A nanobody against a DUF370 domain-containing protein

The binder covers a patch of helix, strand and loop on a DUF370 domain-containing protein from a Clostridiaceae bacterium, where charged side chains border hydrophobic ones. Every structure and binding effect described here is computed, and none is measured.

Target sequence: MILHIGEEKVVFISDIITIMDIEKTTTSNNTREFLKRCEEKGMIKTIGSDIPKSFIVTMRNGKQTVYLSPISSATLNKRIMKETDDIRRILPNDRE

Starting nanobody: QVQLVESGGGLVQAGGSLRLSCAASGRTSSIYLMGWFRQAPGKEREFVAAISKTGTIIYYADSVKGRFTISRDNAKNTVYLQMNSLKPEDTAVYYCAADDRGGVGLYSEDDVAYWGQGTQVTVSS

Structure prediction before any mutation:
């Protein structure tokens, strides 16, 4: 399962650790320091050149990547829920 | 204490180009995001572009994307705004801006810790 995060970029949903709203979460010093450290370590990948609205933390093969996306966290979460719900309808055994 | 000094403003014909510079001095090690805002007569000051210390985070307001390019020279503590395909609507006082807290938020006046004095850009028809 994949998630489109802007500018034709996709990530595997299974690799996502968290999706956060930039405006709401960067009021916290801890979040600002986290993003600053990630950029200093070369972990940031920006999606396009629009003002970013969300950041997506992924882990793949022991490598952490933080994507800055112009797509809102609310929209991205809705897309994930649609993908998850579609898989549950296809599977013959739904225990959730 | 950080001082920001803009230069490179002036009068230019529509379709022309200008390059703005913003030199930072003082306690510049605390500066993380630098960028540009602009204020046209009778309007609120609006975000133009921002760049992070490493240059890996760059973003623009919709009105300038594809025409303006922000860049940064950390050895000189200077940020540049290359403005191409200028339009009369780009006429404004351009302000250099910087934050010292980190993150990605230099697109609201509330995020700005330091302002320059501004440089006038006038684009004639």
């Amino acid at each position: 399962m994949i998630l489109h995060i802007g500018e034709e970029k996709v990530v595997f949903i299974s690799d996502i650790i968290t999706i956060m709203d930039i405006e709401k979460t960067t009021t916290s010093n801890n979040t600002r320091e986290f993003l600053k450290r990630c950029e200093e370590k070369g972990m940031i990948k920006t999606i396009g050149s629009d003002i970013p609205k969300s950041f997506i933390v992924t882990m793949r093969n022991g490598k952490q990547t933080v994507y800055l996306s112009p797509i809102s966290s609310a929209t991205l979460n809705k897309r994930i829920m649609k993908e998850t719900d579609d898989i549950r309808r296809i599977l013959p055994n739904d225990r959730e | 204490q950080v001082q920001l000094v803009e230069s490179g403003g002036g009068l230019v014909q529509a379709g022309g180009s200008l390059r703005l510079s913003c030199a930072a001095s003082g306690r510049t090690s605390s500066i993380y995001l630098m960028g540009w805002f602009r204020q046209a007569p009778g309007k609120e000051r609006e975000f133009v572009a921002a760049i992070s210390k490493t240059g890996t985070i760059i973003y623009y307001a919709d009105s300038v994307k594809g025409r303006f390019t922000i860049s940064r020279d950390n050895a000189k503590n200077t940020v540049y705004l290359q403005m191409n395909s200028l339009k009369p609507e780009d006429t404004a006082v351009y302000y250099c801006a910087a934050d010292d807290r980190g993150g990605v938020g230099l697109y609201s006046e509330d995020d700005v810790a330091y302002w320059g004095q501004g440089t006038q850009v006038t684009v004639s028809s």

At the start, CDR1 and CDR2 meet target Glu39, CDR3 reaches target Ile22, Glu23, Arg32 and Leu68, and framework residues join CDR2 along the target loop from Ser49 to Pro52. Numbering is sequential along each chain and follows no antibody scheme. Edits always name binder residues and are made on the running best, initially the starting nanobody.

1. Ser52Thr adds a methyl group to a CDR2 serine that hydrogen-bonds to target Glu39. With this edit in the binder, predicted affinity falls sharply. No reliable bound arrangement emerges, so crowding by the methyl is only a guess.

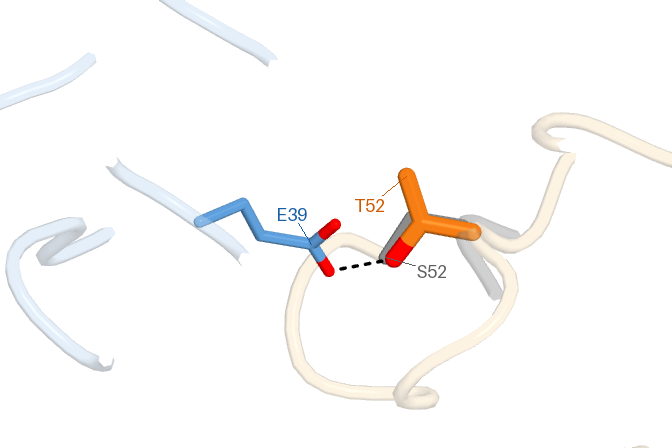
Ser52Thr beside target Glu39, with the old side chain gray, the new one orange and target residues blue. In every panel, a dashed line is a polar contact in that particular model; some don't hold up in repeat predictions, and the text doesn't count them.

2. Thr56Ser removes a methyl from another CDR2 residue hydrogen-bonded to target Glu39. The model says this strengthens the interface. Ser56 keeps that bond and adds a backbone hydrogen bond with target Thr46, although binder Ile57 loses touch with Thr46. The unbranched side chain may let the loop settle against the strand. The edit carries forward.

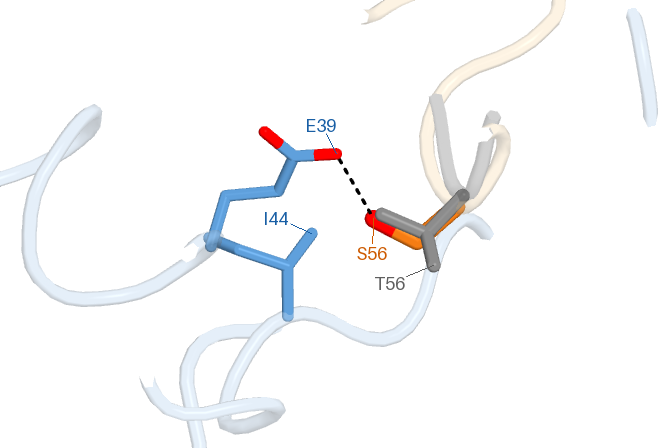
Thr56Ser with target Glu39 and Ile44.

3. Gly105Leu puts a side chain at a CDR3 position with no lasting target contact. Once it is introduced, the nanobody is predicted to bind more tightly. Leu105 rests against target Ile22 and Glu23, and binder Tyr107 gains a hydrogen bond to Glu23. Leucine probably buries nonpolar surface that glycine leaves uncovered. The edit is kept.

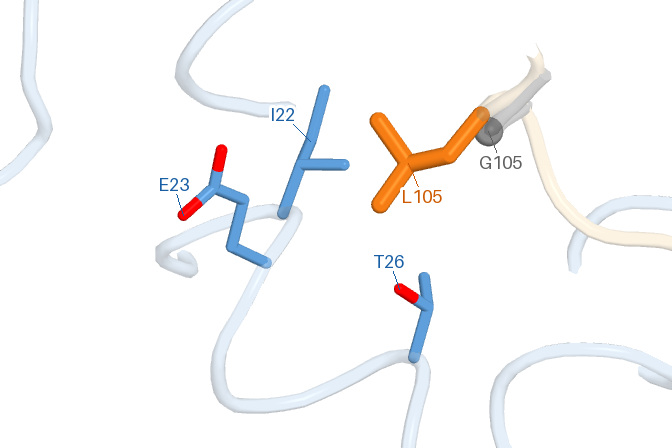
Gly105Leu with target Ile22, Glu23 and Thr26.

4. Ser52Gly and Tyr59Phe each remove a CDR2 hydroxyl. The serine bonds to target Glu39, and the tyrosine lies against target Ile51 and Pro52. Compared with the running best, the pair produces looser predicted binding. Phe59 keeps the ring's contacts, while Gly52 only grazes Glu39. Binder Lys53 gains a backbone bond to Glu39, but the missing serine bond may matter more; neither edit is tested alone.

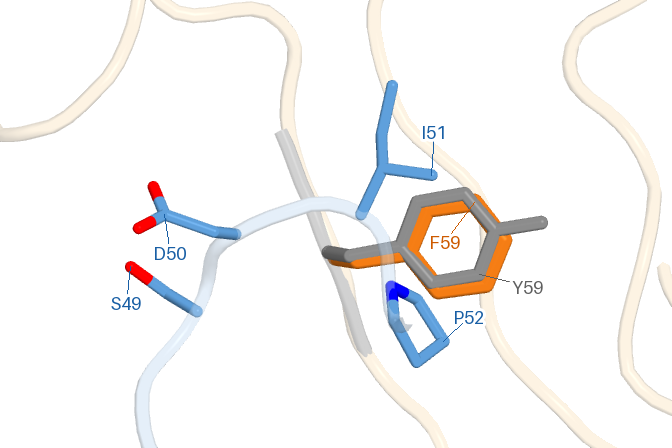
Tyr59Phe with target Ser49, Asp50, Ile51 and Pro52.

5. Tyr107Asn and Ser108Arg change neighbors in CDR3. The tyrosine touches target Ile51 and hydrogen-bonds to target Glu23, while the serine has no persistent contact. As a result of these edits, predicted affinity is gained. Asn107 retains only the Ile51 contact, and Arg108 forms a salt bridge with Glu23. Charge pairing plausibly replaces the tyrosine's bond, though the credit belongs to both edits together. Both carry forward.

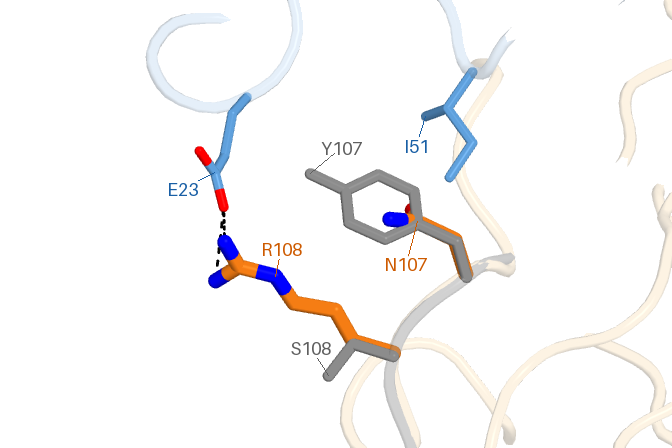
Tyr107Asn and Ser108Arg with target Glu23 and Ile51.

6. Gly103Glu places an acid in CDR3, where glycine brushes target Arg32 and Leu35. Due to this edit, the modelled interaction is badly undermined. Glu103 leans on Arg32 without forming a salt bridge. Binder Arg108 loses its bridge to target Glu23, and binder Thr54 its backbone bond to target Glu39. A side chain here may shift the whole binder.

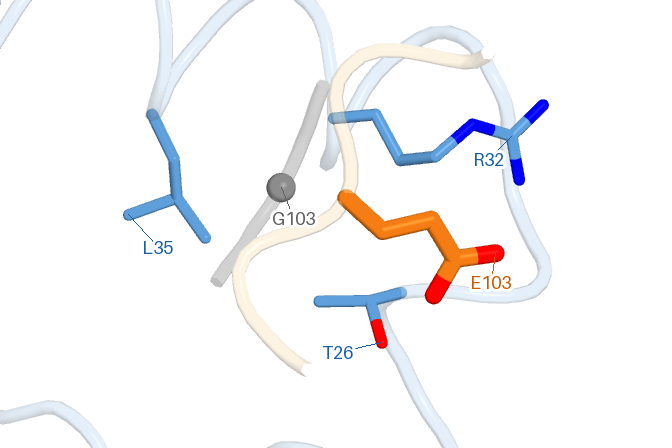
Gly103Glu with target Thr26, Arg32 and Leu35.

7. Ser56Thr and Ile57Leu alter CDR2, where the serine bonds to target Glu39 and Thr46 and the isoleucine touches target Ile44 and Leu68. With both in the binder, predicted affinity falls steeply. Thr56 lacks the Thr46 bond, Leu57 trades Ile44 for Thr46, and binder Thr54 loses its backbone bond to Glu39. Restoring threonine undoes an earlier gain, and leucine's different branching may add to the cost.

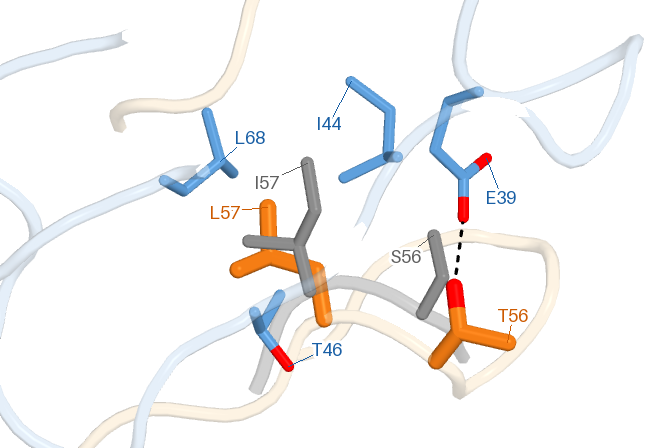
Ile57Leu and Ser56Thr with target Glu39, Ile44, Thr46 and Leu68.

8. Tyr32Asn shrinks a CDR1 residue that touches target Lys36 and hydrogen-bonds to target Glu39. The model says the interface stays about as strong. Asn32 hardly reaches Glu39, but binder Ser52 closes in on it, and binder Gly103 and Val104 engage target Arg32 and Leu35, respectively. These adjustments may offset the lost ring. The running best is unchanged.

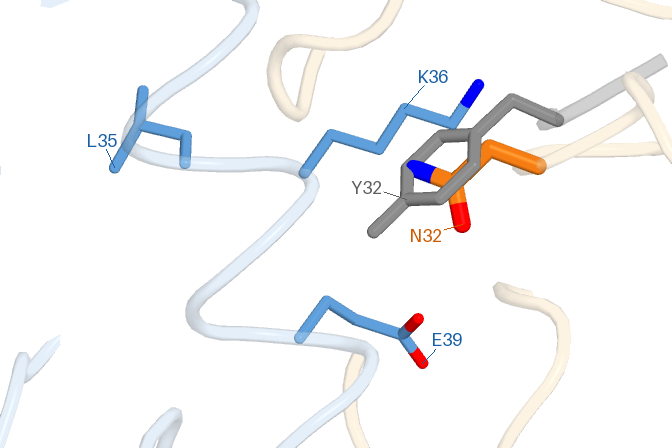
Tyr32Asn with target Leu35, Lys36 and Glu39.

9. Tyr32Arg and Ser56Asn replace the tyrosine against target Lys36 and Glu39 and the serine bonded to target Glu39 and Thr46. Once they are introduced, predicted binding is neither tighter nor weaker. The binder's new arginine forms a salt bridge with Glu39 and touches target Lys36 and Glu40, while Asn56 keeps only the Thr46 backbone bond. Gain and loss may cancel, and the pair is not kept.

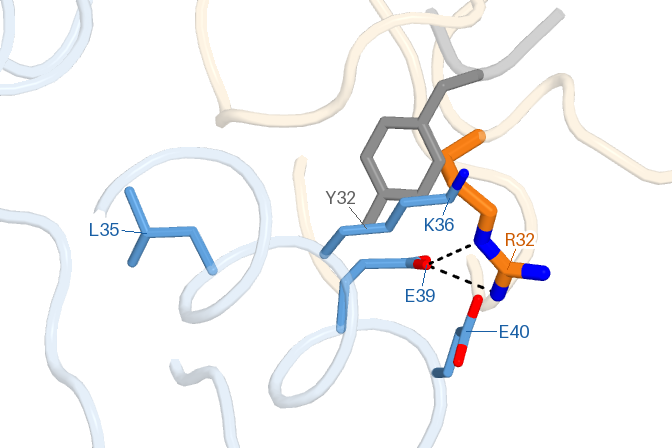
Tyr32Arg with target Leu35, Lys36, Glu39 and Glu40.

10. Thr54Ser trims a CDR2 residue that holds target Glu39 through side-chain and backbone hydrogen bonds. Compared with the running best, it produces about equivalent predicted binding. Ser54 makes the same contacts, which suggests that the methyl contributes little. Threonine stays.

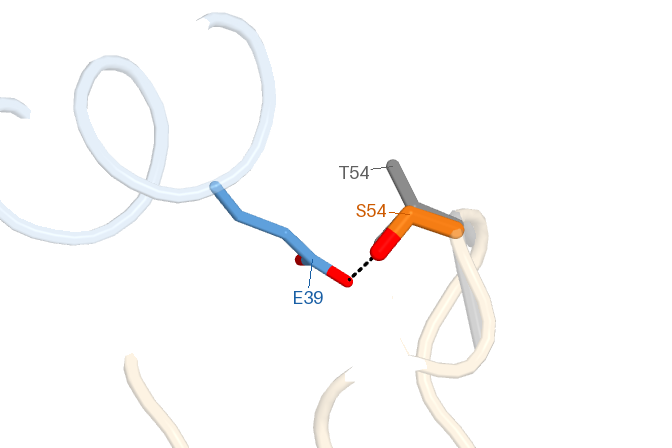
Thr54Ser with target Glu39.

11. Ile57Leu and Leu105Ile swap isomers in CDR2 and CDR3. Ile57 touches target Ile44 and Leu68, and Leu105 touches target Ile22 and Glu23. As a result of the swaps, much predicted affinity is lost. Leu57 keeps only Leu68 and Ile105 only Ile22, while binder Thr54 and Ser56 lose their backbone bonds to the target. Shape seems to matter beyond hydrophobicity, though the blame cannot be divided.

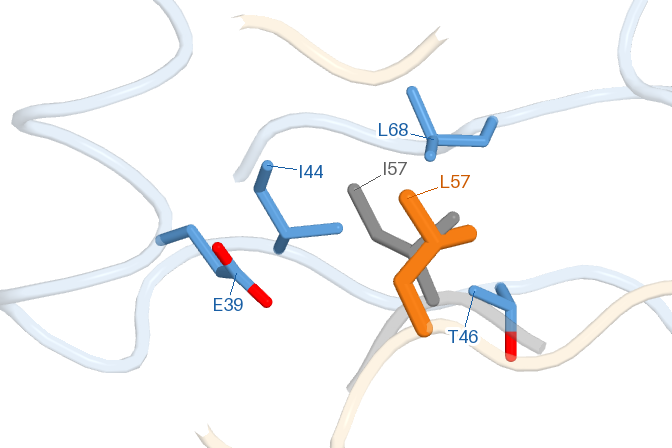
Ile57Leu with target Glu39, Ile44, Thr46 and Leu68.

12. Ser56Arg and Gly103Ile enlarge the CDR2 serine bonded to target Glu39 and Thr46 and the CDR3 glycine near target Arg32 and Leu35. Due to these edits, the computed interaction is severely undermined. Arg56 bonds to the backbone of Glu39 and gives up the Thr46 bond, Ile103 meets Arg32, and binder Thr54 loses its backbone bond to Glu39. Bulk at either site could be responsible, and the result echoes Gly103Glu.

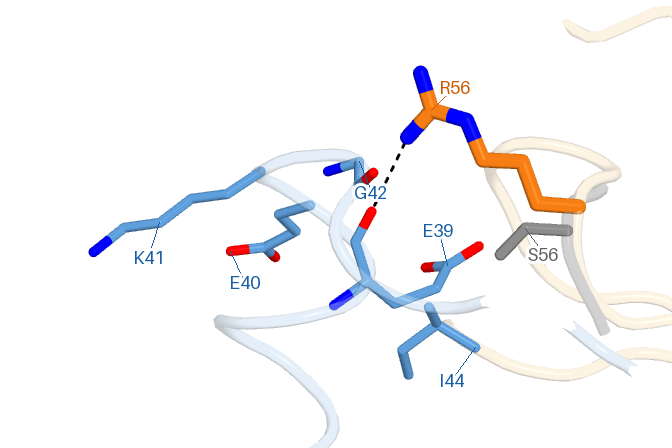
Ser56Arg with target Glu39, Glu40 and Ile44.

13. Tyr32Phe removes the CDR1 hydroxyl bonded to target Glu39, and Ile58Leu changes a CDR2 residue that skims target Thr46, Gly48 and Ser49. With both in the binder, predicted affinity holds. Phe32 still lies against target Lys36 and Glu39, and Leu58 remains peripheral. The tyrosine's hydrogen bond again looks dispensable. Neither edit is kept.

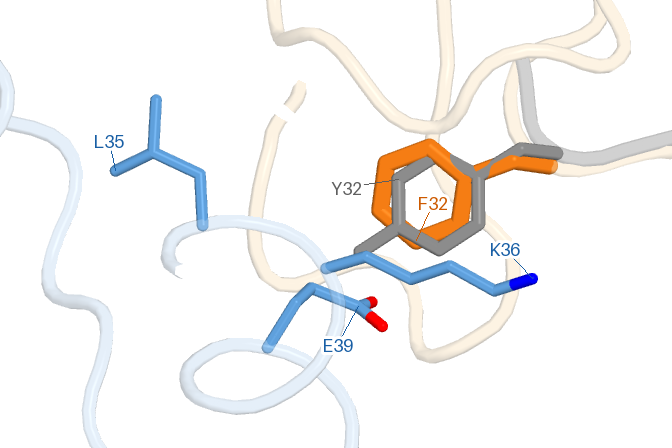
Tyr32Phe with target Leu35, Lys36 and Glu39.

14. Ile31Leu and Tyr32His change CDR1, where the isoleucine has no regular target contact and the tyrosine meets target Lys36 and Glu39. The model says the pair strengthens the interface. Leu31 stays clear of the target, and His32 touches both residues without the hydrogen bond. Binder Ser30 gains a backbone bond to Lys36, and binder Ser52 and Tyr59 settle against target Glu39 and Asp50, respectively. The loop may seat better through either edit, and both carry forward.

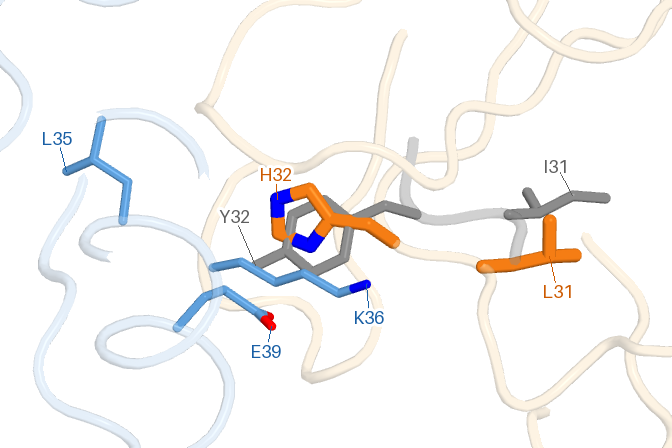
Tyr32His and Ile31Leu with target Leu35, Lys36 and Glu39.

15. His32Leu and Tyr59Val replace rings with aliphatic side chains. The histidine touches target Lys36 and Glu39, and the tyrosine spans target Asp50, Ile51 and Pro52. Once these edits are introduced, the nanobody is predicted to bind far more weakly. Leu32 keeps the same partners, but Val59 exchanges Pro52 for target Ser49, and binder Ser30 and Gly103 lose their backbone bonds to the target. Position 32 has tolerated losing its ring before, so valine is the likelier cause, though this is unproven.

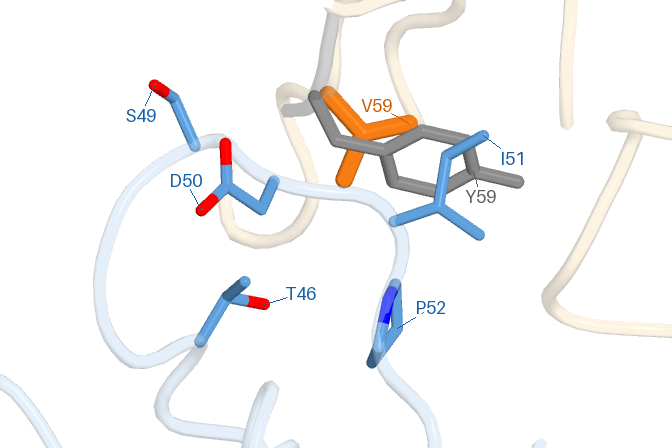
Tyr59Val with target Ser49, Asp50, Ile51 and Pro52.

16. Arg101Trp replaces a CDR3 arginine in marginal contact with the like-charged target Arg32. Compared with the running best, it produces looser predicted binding. Trp101 lies against target Arg32 and Lys36, but binder Ser30 and His32 lose hold of Lys36, even as His32 gains a bond to target Glu39. The new contacts appear to come at CDR1's expense.

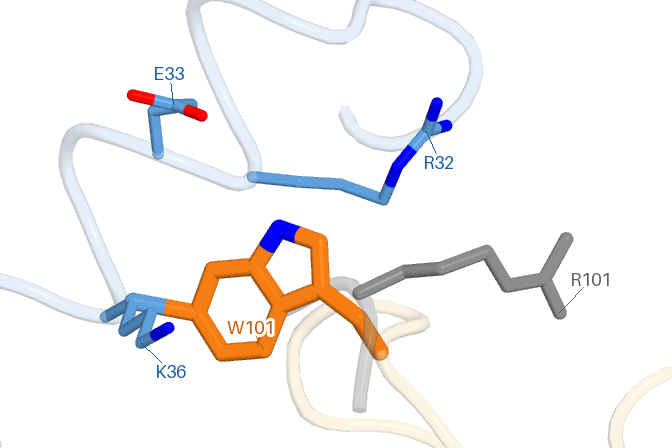
Arg101Trp with target Arg32, Glu33 and Lys36.

17. Tyr59Leu and Gly102Arg change the CDR2 ring over target Asp50, Ile51 and Pro52 and a CDR3 glycine just reaching target Arg32 and Lys36. As a result, a great deal of predicted affinity is lost. Leu59 misses Asp50, binder Tyr60 lets go of target Ser49, and binder Ser30 loses its bond to Lys36. Arg102 makes a backbone bond with Arg32 but brings positive charge to a basic patch. Either edit could explain the drop.

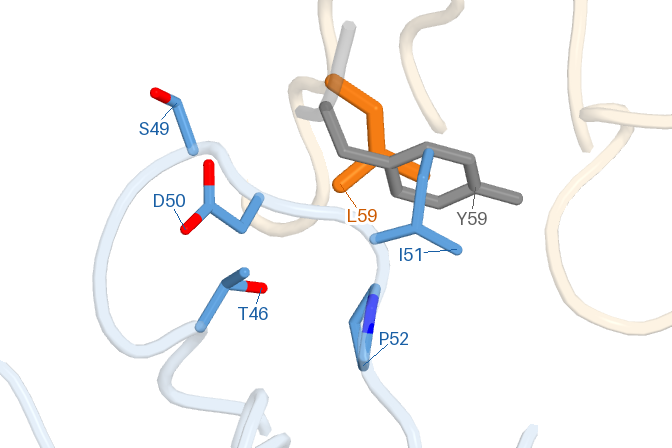
Tyr59Leu with target Ser49, Asp50, Ile51 and Pro52.

18. Arg101Gly removes the CDR3 side chain that grazes target Arg32. Due to this edit, the modelled interaction is undermined. Gly101 makes no stable contact, and binder Gly103 loses its backbone bond to target Arg32. As with tryptophan, binder Ser30 and His32 release target Lys36. Arginine may help hold the loops in place, a role its own slight contact does not reveal.

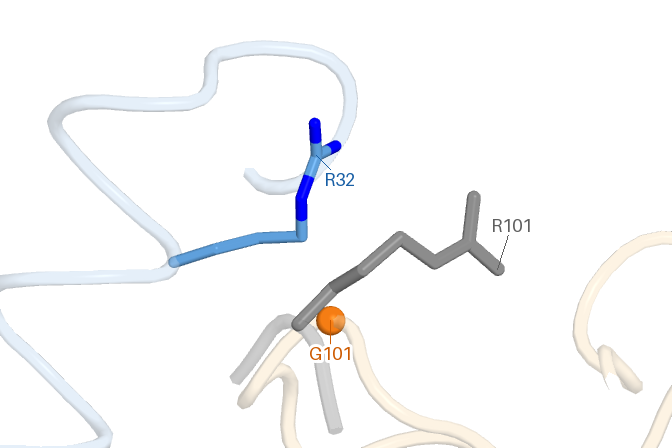
Arg101Gly with target Arg32.

The best design overall is design 14, carrying Ile31Leu, Tyr32His, Thr56Ser, Gly105Leu, Tyr107Asn and Ser108Arg. Its predicted binding is far better than at the start, and its interface is modelled with confidence.

Final nanobody: QVQLVESGGGLVQAGGSLRLSCAASGRTSSLHLMGWFRQAPGKEREFVAAISKTGSIIYYADSVKGRFTISRDNAKNTVYLQMNSLKPEDTAVYYCAADDRGGVLLNREDDVAYWGQGTQVTVSS

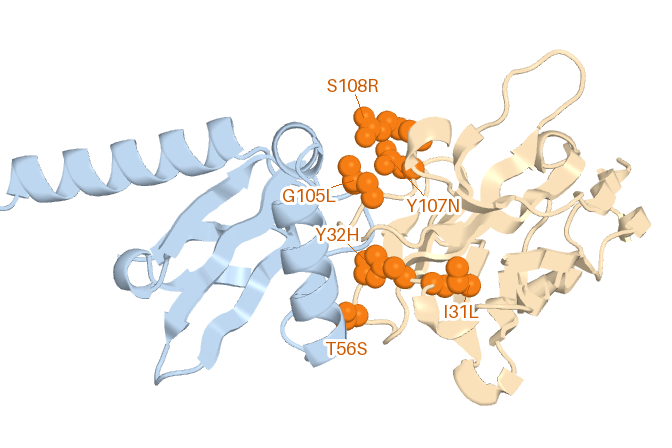
The final complex, with the target pale blue, the binder pale orange and side chains that differ from the start as orange spheres.

Around target Glu39, the predictions favor small hydroxyl side chains: serine at binder positions 52 and 56, and threonine or serine at 54. They favor hydrophobic cover from binder Ile57 over target Ile44 and Leu68, from binder Val104 over target Ile22, Leu35 and Leu68, and from binder Leu105 over target Ile22 and Glu23. Along the target loop from Ser49 to Pro52, the favored design keeps an aromatic ring at binder 59, the backbone bond from binder Tyr60 to Ser49, and the salt bridge from binder Lys65 to Asp50.

Binder position 32 is permissive, with histidine favored alongside Leu31. Binder Asn107 and Arg108 are favored as a pair, although the Arg108 salt bridge is not among the final model's contacts. The predictions argue against threonine at binder 52, adding a side chain at 103 and replacing Arg101 with tryptophan or glycine. From paired edits only, they also caution against leucine at 57, isoleucine at 105, aliphatic residues at 59, and arginine at 56 or 102.